# Nanobody design against Tilletia tubulin-specific chaperone A

The site on Tilletia tubulin-specific chaperone A posed a problem of mixed chemistry. Its largely helical surface set aromatic and aliphatic side chains among glutamates and small polar residues, so a binder had to cover nonpolar patches without stranding the charges beside them. Every structure here was modeled, and every effect on binding should be read as a prediction, not a measurement.

Target sequence: MSNPILFEASSVGAQAANEAFDAYQHTLNKDADRLDHAEAKSQLIRKVRLIVDAAIDRFQEQNDDIVSPDARKEARTVAEEAVVTLLDSEGVRDLQATS

Starting nanobody (VHH): QVQLQESGGGLVQAGGSLRLSCAASGRTSSINGMGWFRQAPGKEREFVAAIILLTGRTYDADSVKGRFAISRDNAKNTVYLQMNSLKPEDTAVYYCAARDKYYPSLGKFLANYWGQGTQVTVSS

In silico complex, binder last:
């Protein structure tokens, strides 16, 4: 079992969450017209899954290699957890968290 | 643009404990993960443990699961590797590593940034 592959997959997931949340934040910063939390969460989860799958598909194509189902699942799981964490802590772009 | 500084290595008897530290400096807001790798003489570098800085999710190699624990202090840009129940097989140079969130490296499971390494020697 290669945990470096799972860590690399999780980094793809974290990157997807940042990308999706940054795009969502642009709409929040314009007006008070916000999706409710459940709708935002659902849309962000779906978006991060698409971003993760696209990134992995591009990697497989560029390297003529197959990412295991476990690694893809890990990337998706991390992306969903991370984007929900961002939404819950940063709903408006007021970035008090450190990282 | 990110510098990593390890500390805490040394000589310890089997069954003992050590805690490694890795402090990141520079453009630390650009990293999304940190971890530890090790390399014993005559062997390839191997993954030990890593943590996703945003969520705190951790990953451990099977060979160290239950004995080693990675943790973070985001305020200090530092990760720790608590090593318990050390075995002679754990003898290696331990390297801190970090991943940049803006620099894709999927499929190349090399970190973007590496520390200089700290020696851990476990005597029987």
């Amino acid at each position: 079992m290669s945990n470096p592959i799972l860590f690399e997959a999780s980094s793809v997931g974290a990157q997807a969450a940042n990308e999706a949340f940054d795009a969502y934040q642009h709409t929040l910063n314009k007006d008070a017209d916000r999706l409710d939390h459940a709708e935002a969460k659902s849309q962000l989860i779906r978006k991060v899954r698409l971003i993760v799958d696209a990134a992995i598909d591009r990697f497989q194509e560029q390297n003529d290699d197959i990412v295991s189902p476990d690694a893809r699942k890990e990337a998706r799981t991390v992306a969903e957890e991370a984007v929900v964490t961002l939404l819950d802590s940063e709903g408006v772009r007021d970035l008090q968290a450190t990282s | 643009q990110v510098q990593l500084q390890e500390s805490g290595g040394g000589l310890v008897q089997a069954g003992g404990s050590l805690r490694l530290s890795c402090a990141a400096s520079g453009r630390t807001s650009s990293i999304n993960g940190m971890g530890w790798f090790r390399q014993a003489p005559g062997k390839e570098r191997e993954f030990v443990a890593a943590i996703i800085l945003l969520t705190g999710r951790t990953y451990d190699a099977d060979s160290v699961k239950g004995r080693f624990a990675i943790s973070r202090d985001n305020a200090k840009n530092t990760v720790y590797l608590q090593m318990n129940s050390l075995k002679p097989e754990d003898t290696a140079v331990y390297y801190c590593a970090a991943r940049d969130k803006y620099y894709p490296s999927l499929g190349k499971f090399l970190a973007n940034y590496w520390g200089q390494g700290t020696q851990v020697t476990v005597s029987s």

Numbering runs sequentially along each chain and follows no antibody scheme. In the starting model, the binder's CDR2 reached from target F7 and S10 across to E74, E81, A82 and L86. From CDR3, R99 lay against target F7 and formed a salt bridge with E8, while framework F47 met target N3 and P4. Each variant was made from the current lead, initially this design, and displaced it only if predicted to bind better.

## 1. L54D

Computationally, the binder carrying L54D bound less well than the current lead. In CDR2, L54 had rested against target A82 and L86, and the variant could not be placed reliably. Aspartate is shorter, charged and costly to remove from water, so it probably made a poor cover for that nonpolar patch.

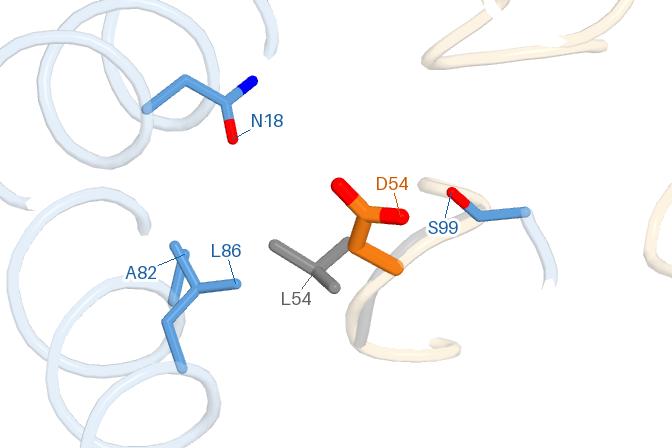
L54D laid onto the earlier pose near target A82 and L86, with the old side chain gray, the new one orange and target residues blue. Dashes in these pictures mark polar contacts in a single prediction; the text follows the consensus of the predictions, so the two can differ.

## 2. S29H

With S29H present, the binder's predicted hold on the target stayed about the same, and the replacement was not kept. S29, in CDR1, had made no consistent contact, which may explain the indifference. The variant's pose was uncertain, leaving any role for the histidine unknown.

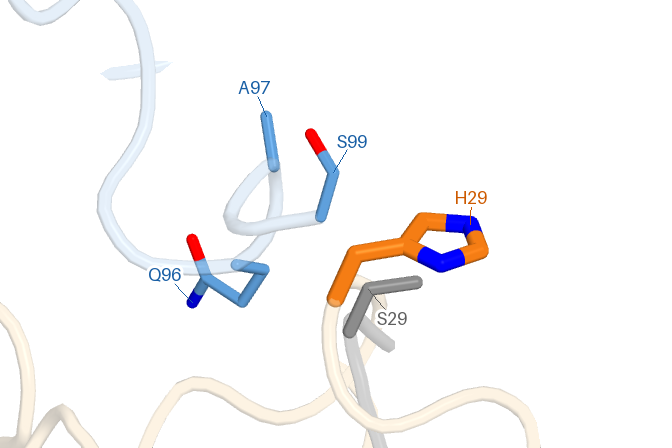
S29H with target Q96, A97 and S99.

## 3. A50L and S105K

What A50L and S105K produced together was weaker predicted binding. A50, in CDR2, had sat against target F7, while S105, in CDR3, only grazed target E8. No dependable pose emerged. Leucine may have crowded the phenylalanine ring, but its effect could not be separated from that of the lysine.

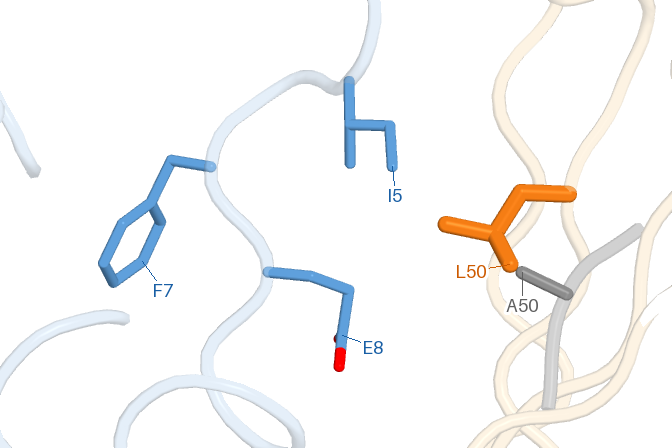
A50L with target I5, F7 and E8.

## 4. L54Y and F109Y

With L54Y and F109Y in place, the target was predicted to be engaged less well than by the current lead. L54 had covered target A82 and L86, and F109, in CDR3, had met target P4. Both replacements brought a hydroxyl to a nonpolar contact, and the first also added bulk. Either could have been costly, and the pose was too uncertain to tell.

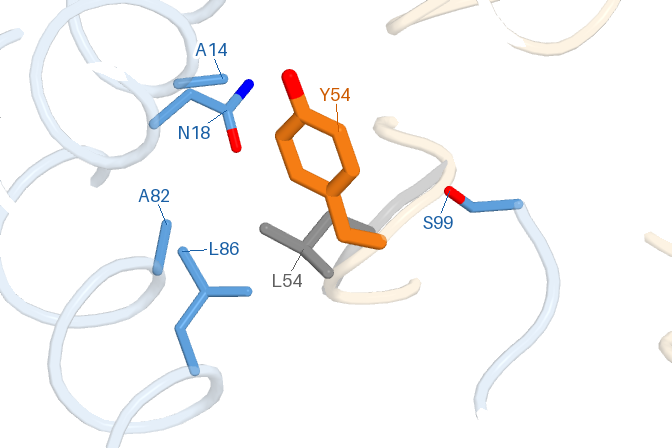
L54Y laid onto the earlier pose near target A82 and L86.

## 5. Y59N and F109M

The variant carrying Y59N and F109M compared unfavorably with the current lead in the modeling and had no trustworthy pose. Y59, in CDR2, had lain against target L6, F7, S10 and E74, with a hydrogen bond to E74. Asparagine can form hydrogen bonds but lacks that reach and surface. Methionine also removed the ring beside target P4, so the cause remained ambiguous.

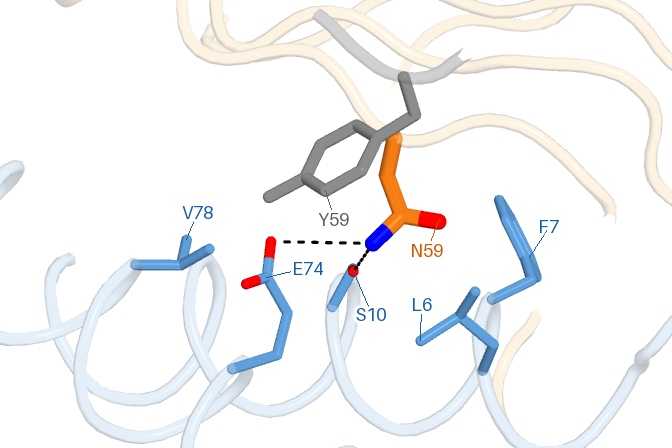
Y59N with target L6, F7, S10 and E74.

## 6. R57Y and K101I

Once R57Y and K101I were introduced, the predicted hold loosened. R57, in CDR2, had formed salt bridges with target E74 and E81, whereas K101, in CDR3, merely brushed target Q15 and N18. Losing the positive charge between the glutamates seemed the likelier cause, although the replacements were combined and the variant's placement was unreliable.

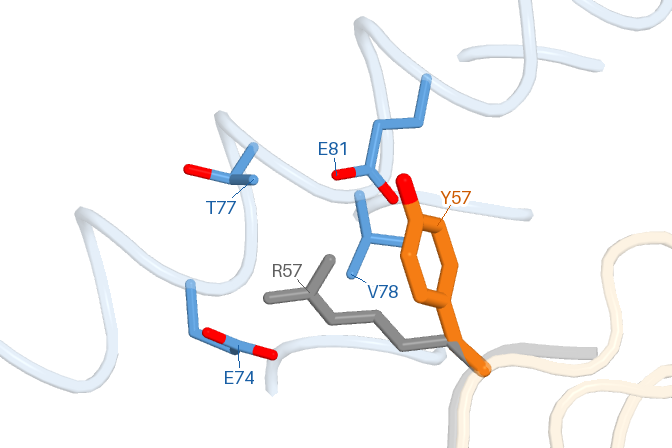
R57Y laid onto the earlier pose near target E74 and E81.

## 7. Y59K

Y59K on its own produced weaker predicted binding, with no well-defined pose. Lysine could in principle pair with target E74, but its flexible chain offers no flat face to target L6 and F7. This isolated replacement suggested that the position needed more than a polar partner for the glutamate.

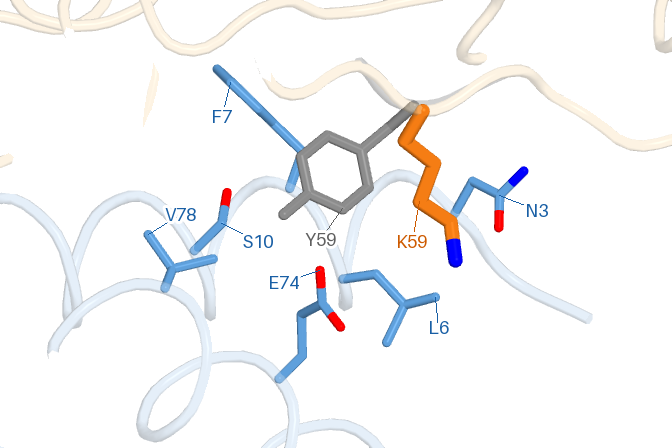
Y59K laid onto the earlier pose near target L6, F7, S10 and E74.

## 8. I52L and R57E

With I52L and R57E, modeled engagement was poorer than the current lead's, and the pose was unresolved. I52, in CDR2, had contacted target F7 and S10, and leucine shifted the branching of that side chain. R57E put a negative charge where arginine had paired with target E74 and E81. Repulsion was a plausible explanation, though a change in fit at 52 could have contributed.

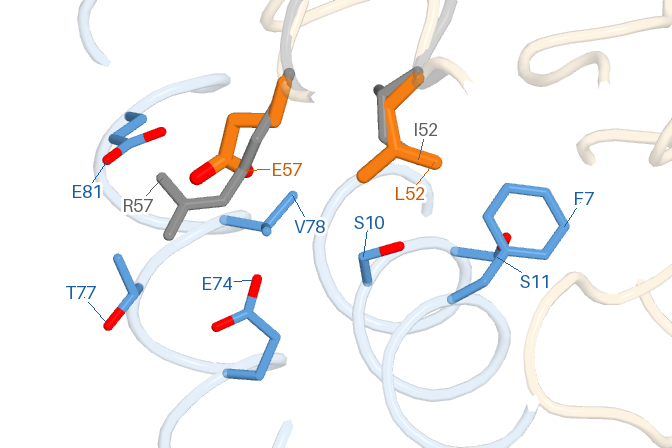
R57E and I52L laid onto the earlier pose near target F7, S10, E74 and E81.

## 9. Y59S and L106V

Computationally, the binder with Y59S and L106V bound less well than the current lead. Serine kept a hydroxyl but lost the ring that had carried it to target E74. Valine shortened a CDR3 side chain that had reached the target's V12, I56 and F59. Both may have left nonpolar surface uncovered, but no reliable model showed this.

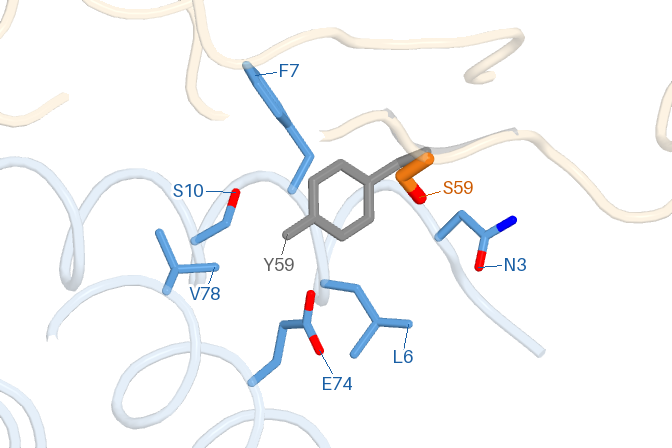
Y59S laid onto the earlier pose near target L6, F7, S10 and E74.

## 10. A50L and Y59H

Pairing A50L with Y59H loosened the predicted hold and left the placement in doubt. Both original residues had touched target F7. Histidine retained a ring, though a smaller and more polar one, while leucine added bulk nearby. Each position had now been altered in several unfavorable variants, but this pair could not apportion the loss.

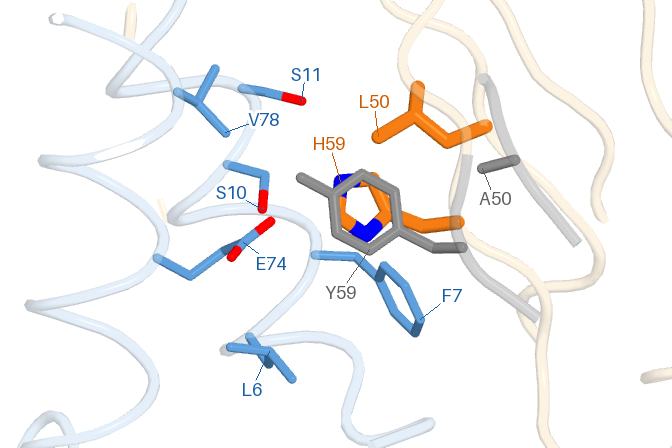
Y59H and A50L with target L6, F7, S10 and E74.

## 11. I51L and L54F

What I51L and L54F yielded was weaker computed binding, without a credible pose. I51, in CDR2, had only skimmed target F7. Phenylalanine kept position 54 nonpolar, so the patch at target A82 and L86 may have required leucine's shape as well as its hydrophobicity. That inference fitted the aspartate and tyrosine variants, but I51L could also have been responsible.

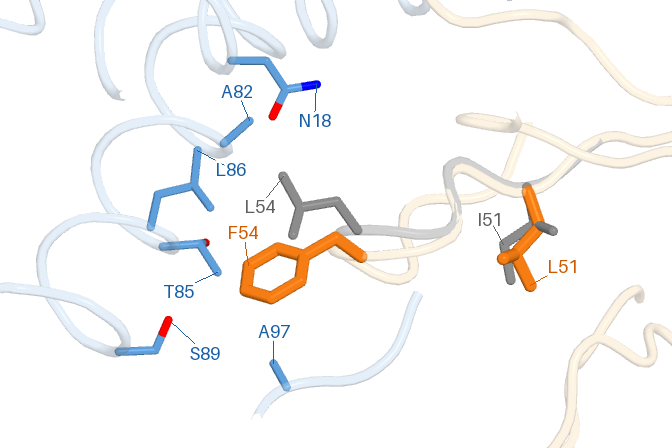
L54F and I51L laid onto the earlier pose near target A82, T85 and L86.

## 12. N112Y

With N112Y in place, the target was predicted to be engaged far better, and this variant became the current lead. N112, in CDR3, had made no lasting contact, whereas tyrosine reached target F7. The backbone of binder G107 also gained a hydrogen bond to target E8. The new ring probably buried more of the phenylalanine and may have helped settle the loop against the helix.

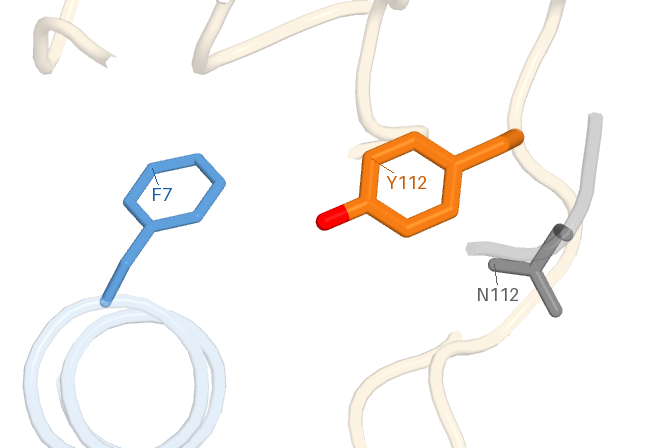
N112Y with target F7.

## 13. R57T and Y102I

The binder carrying R57T and Y102I bound far less well than the current lead in the computation, and its pose was unreliable. Short, neutral threonine could not reproduce arginine's salt bridges to target E74 and E81. Y102, in CDR3, had only lightly touched target Q15 and D22, but it might have supported the loop, so the large loss could not be assigned to R57T alone.

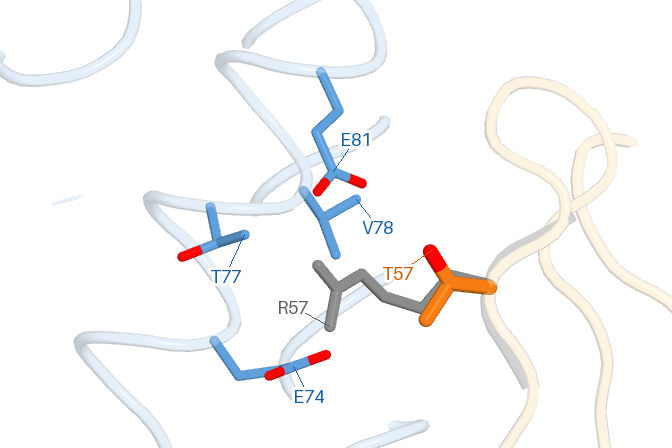
R57T with target E74, T77, V78 and E81.

## 14. Y59T and S105Y

With Y59T and S105Y present, the predicted hold loosened sharply, and no convincing pose remained. Threonine gave up the broad contact of Y59 with target L6, F7, S10 and E74. Tyrosine added a large ring at 105, where serine had just grazed target S11 in the current lead. Lost coverage and new crowding were both possible causes.

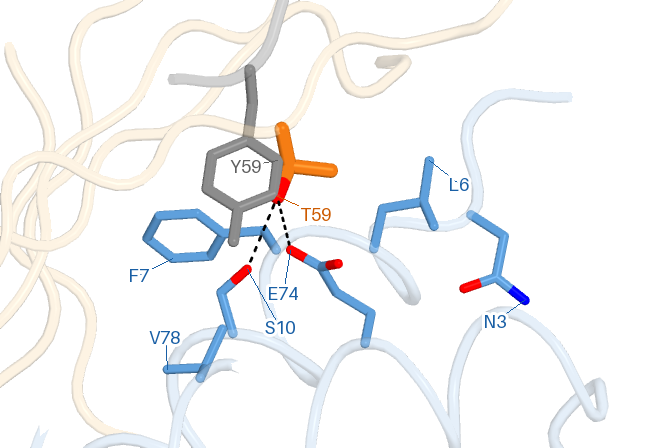
Y59T with target L6, F7, S10 and E74.

## 15. Y112W

Y112W produced weaker predicted binding. Tryptophan still lay against target F7, but the hydrogen bond from the binder's G107 backbone to target E8 disappeared. Aromatic contact alone was evidently not enough, and the larger indole may have disturbed the way CDR3 sat. Tyrosine was retained.

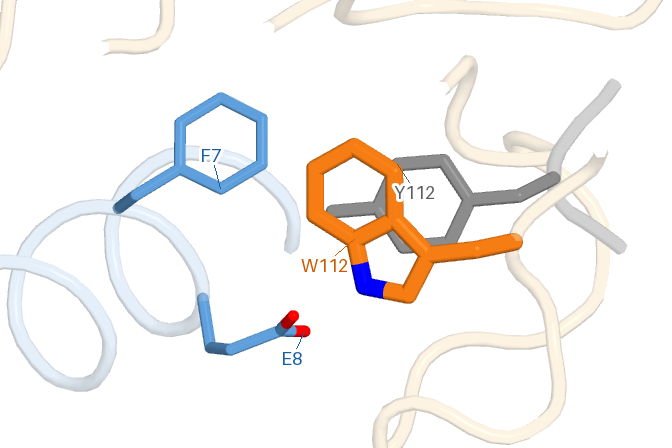
Y112W with target F7 and E8.

## 16. K101Y

With K101Y, modeled engagement was about equal to the current lead's. Tyrosine settled against target Q15, which lysine had only brushed, and the pose shifted. Binder I52 gained contact with target S11, and R99 exchanged its packing there for a hydrogen bond. F109 took over from L106 at target V12, while the D60 backbone lost its hydrogen bond to target N3. These changes apparently balanced, and the replacement was not kept.

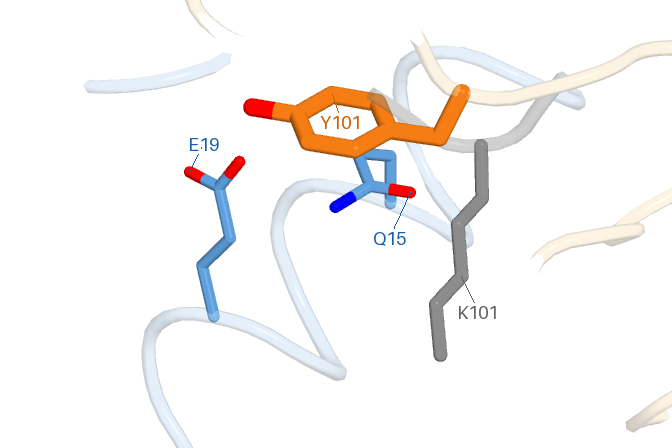
K101Y with target Q15 and E19, the old binder laid onto the new pose.

## 17. R57T and Y112D

Computationally, the binder carrying R57T and Y112D compared unfavorably with the current lead. The salt bridges to target E74 and E81 gave way to a glancing threonine contact with E81, and aspartate did not maintain tyrosine's contact with target F7. Binder N32 gained contact with target A14, and Y59 a hydrogen bond to target S10, apparently without compensating. The contacts did not explain why this loss was smaller than with R57T and Y102I.

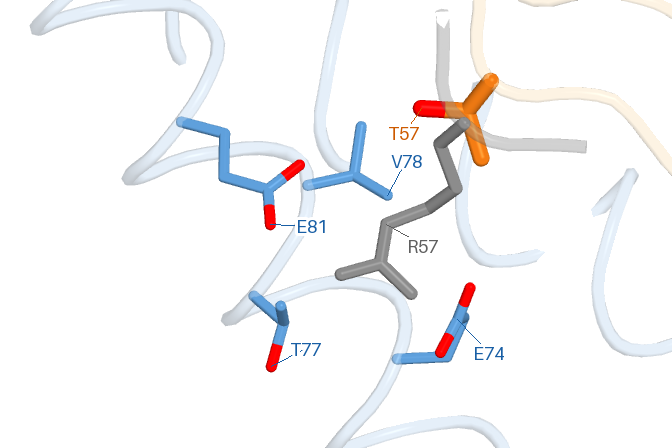
R57T with target E74, T77, V78 and E81.

## 18. I51V and P104A

With I51V and P104A present, the predicted hold tightened, and both were carried forward. Valine, like isoleucine, scarcely met target F7. In CDR3, P104 had rested against target S11 and Q15, whereas alanine contacted V12.

Elsewhere, binder F37 reached target P4, I52 reached S11, and Y59 gained a hydrogen bond to S10. Binder L106 left target V12, and the D60 backbone lost its hydrogen bond to target N3. Removing proline's constraint may have let the loop reseat, but neither replacement was tested alone.

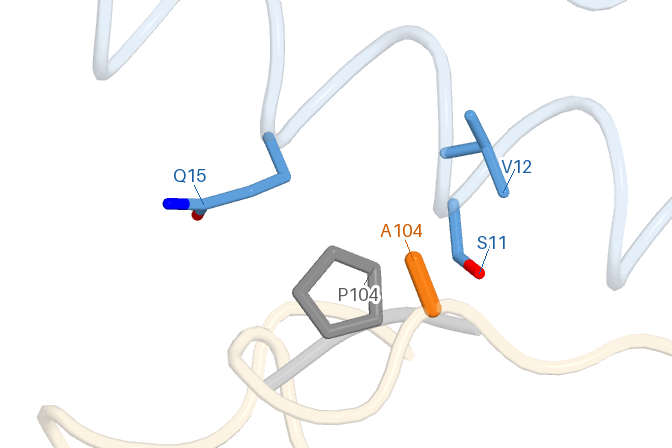
P104A with target S11, V12 and Q15.

## The resulting design

The best design overall carried I51V, P104A and N112Y. It was predicted to bind far better than the starting nanobody, with moderate confidence in the modeled interface.

Final sequence: QVQLQESGGGLVQAGGSLRLSCAASGRTSSINGMGWFRQAPGKEREFVAAVILLTGRTYDADSVKGRFAISRDNAKNTVYLQMNSLKPEDTAVYYCAARDKYYASLGKFLAYYWGQGTQVTVSS

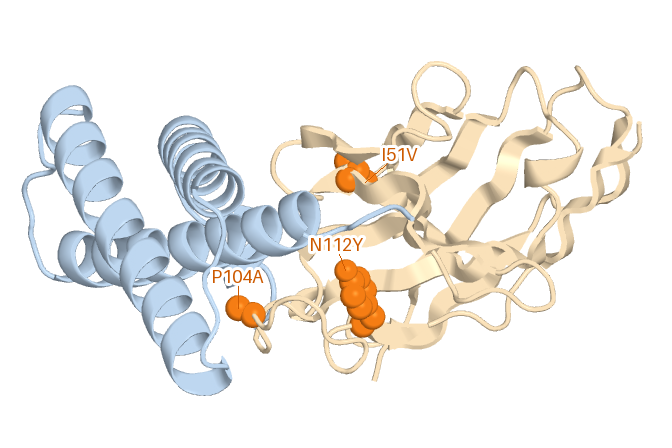
The final complex, with the target pale blue, the binder pale orange and the side chains that differ from the start as orange spheres.

## What the target wants from a binder

The predictions favored close coverage of target F7, which the binder surrounded with F47, A50, I52, Y59, R99 and Y112. The clearest evidence was for tyrosine at 112, which outperformed both asparagine and tryptophan and, in the final model, also hydrogen-bonded to target E8. Tyrosine was likewise preferred at 59, where it combined nonpolar contact with hydrogen bonds to target S10 and E74.

Around that center, the models favored arginine at 57 for target E74 and E81, and leucine at 54 for target A82 and L86. They also supported a small residue at 50 and the pairing of V51 with A104. Positions 50, 51, 57 and 104 were only changed in combination, so those preferences were less certain.

The replacements to avoid, on these predictions, were those that removed or reversed the charge at 57, put aspartate or an aromatic ring at 54, or gave up tyrosine at 59 or 112. Histidine at 29 and tyrosine at 101 appeared tolerated but offered no computed advantage.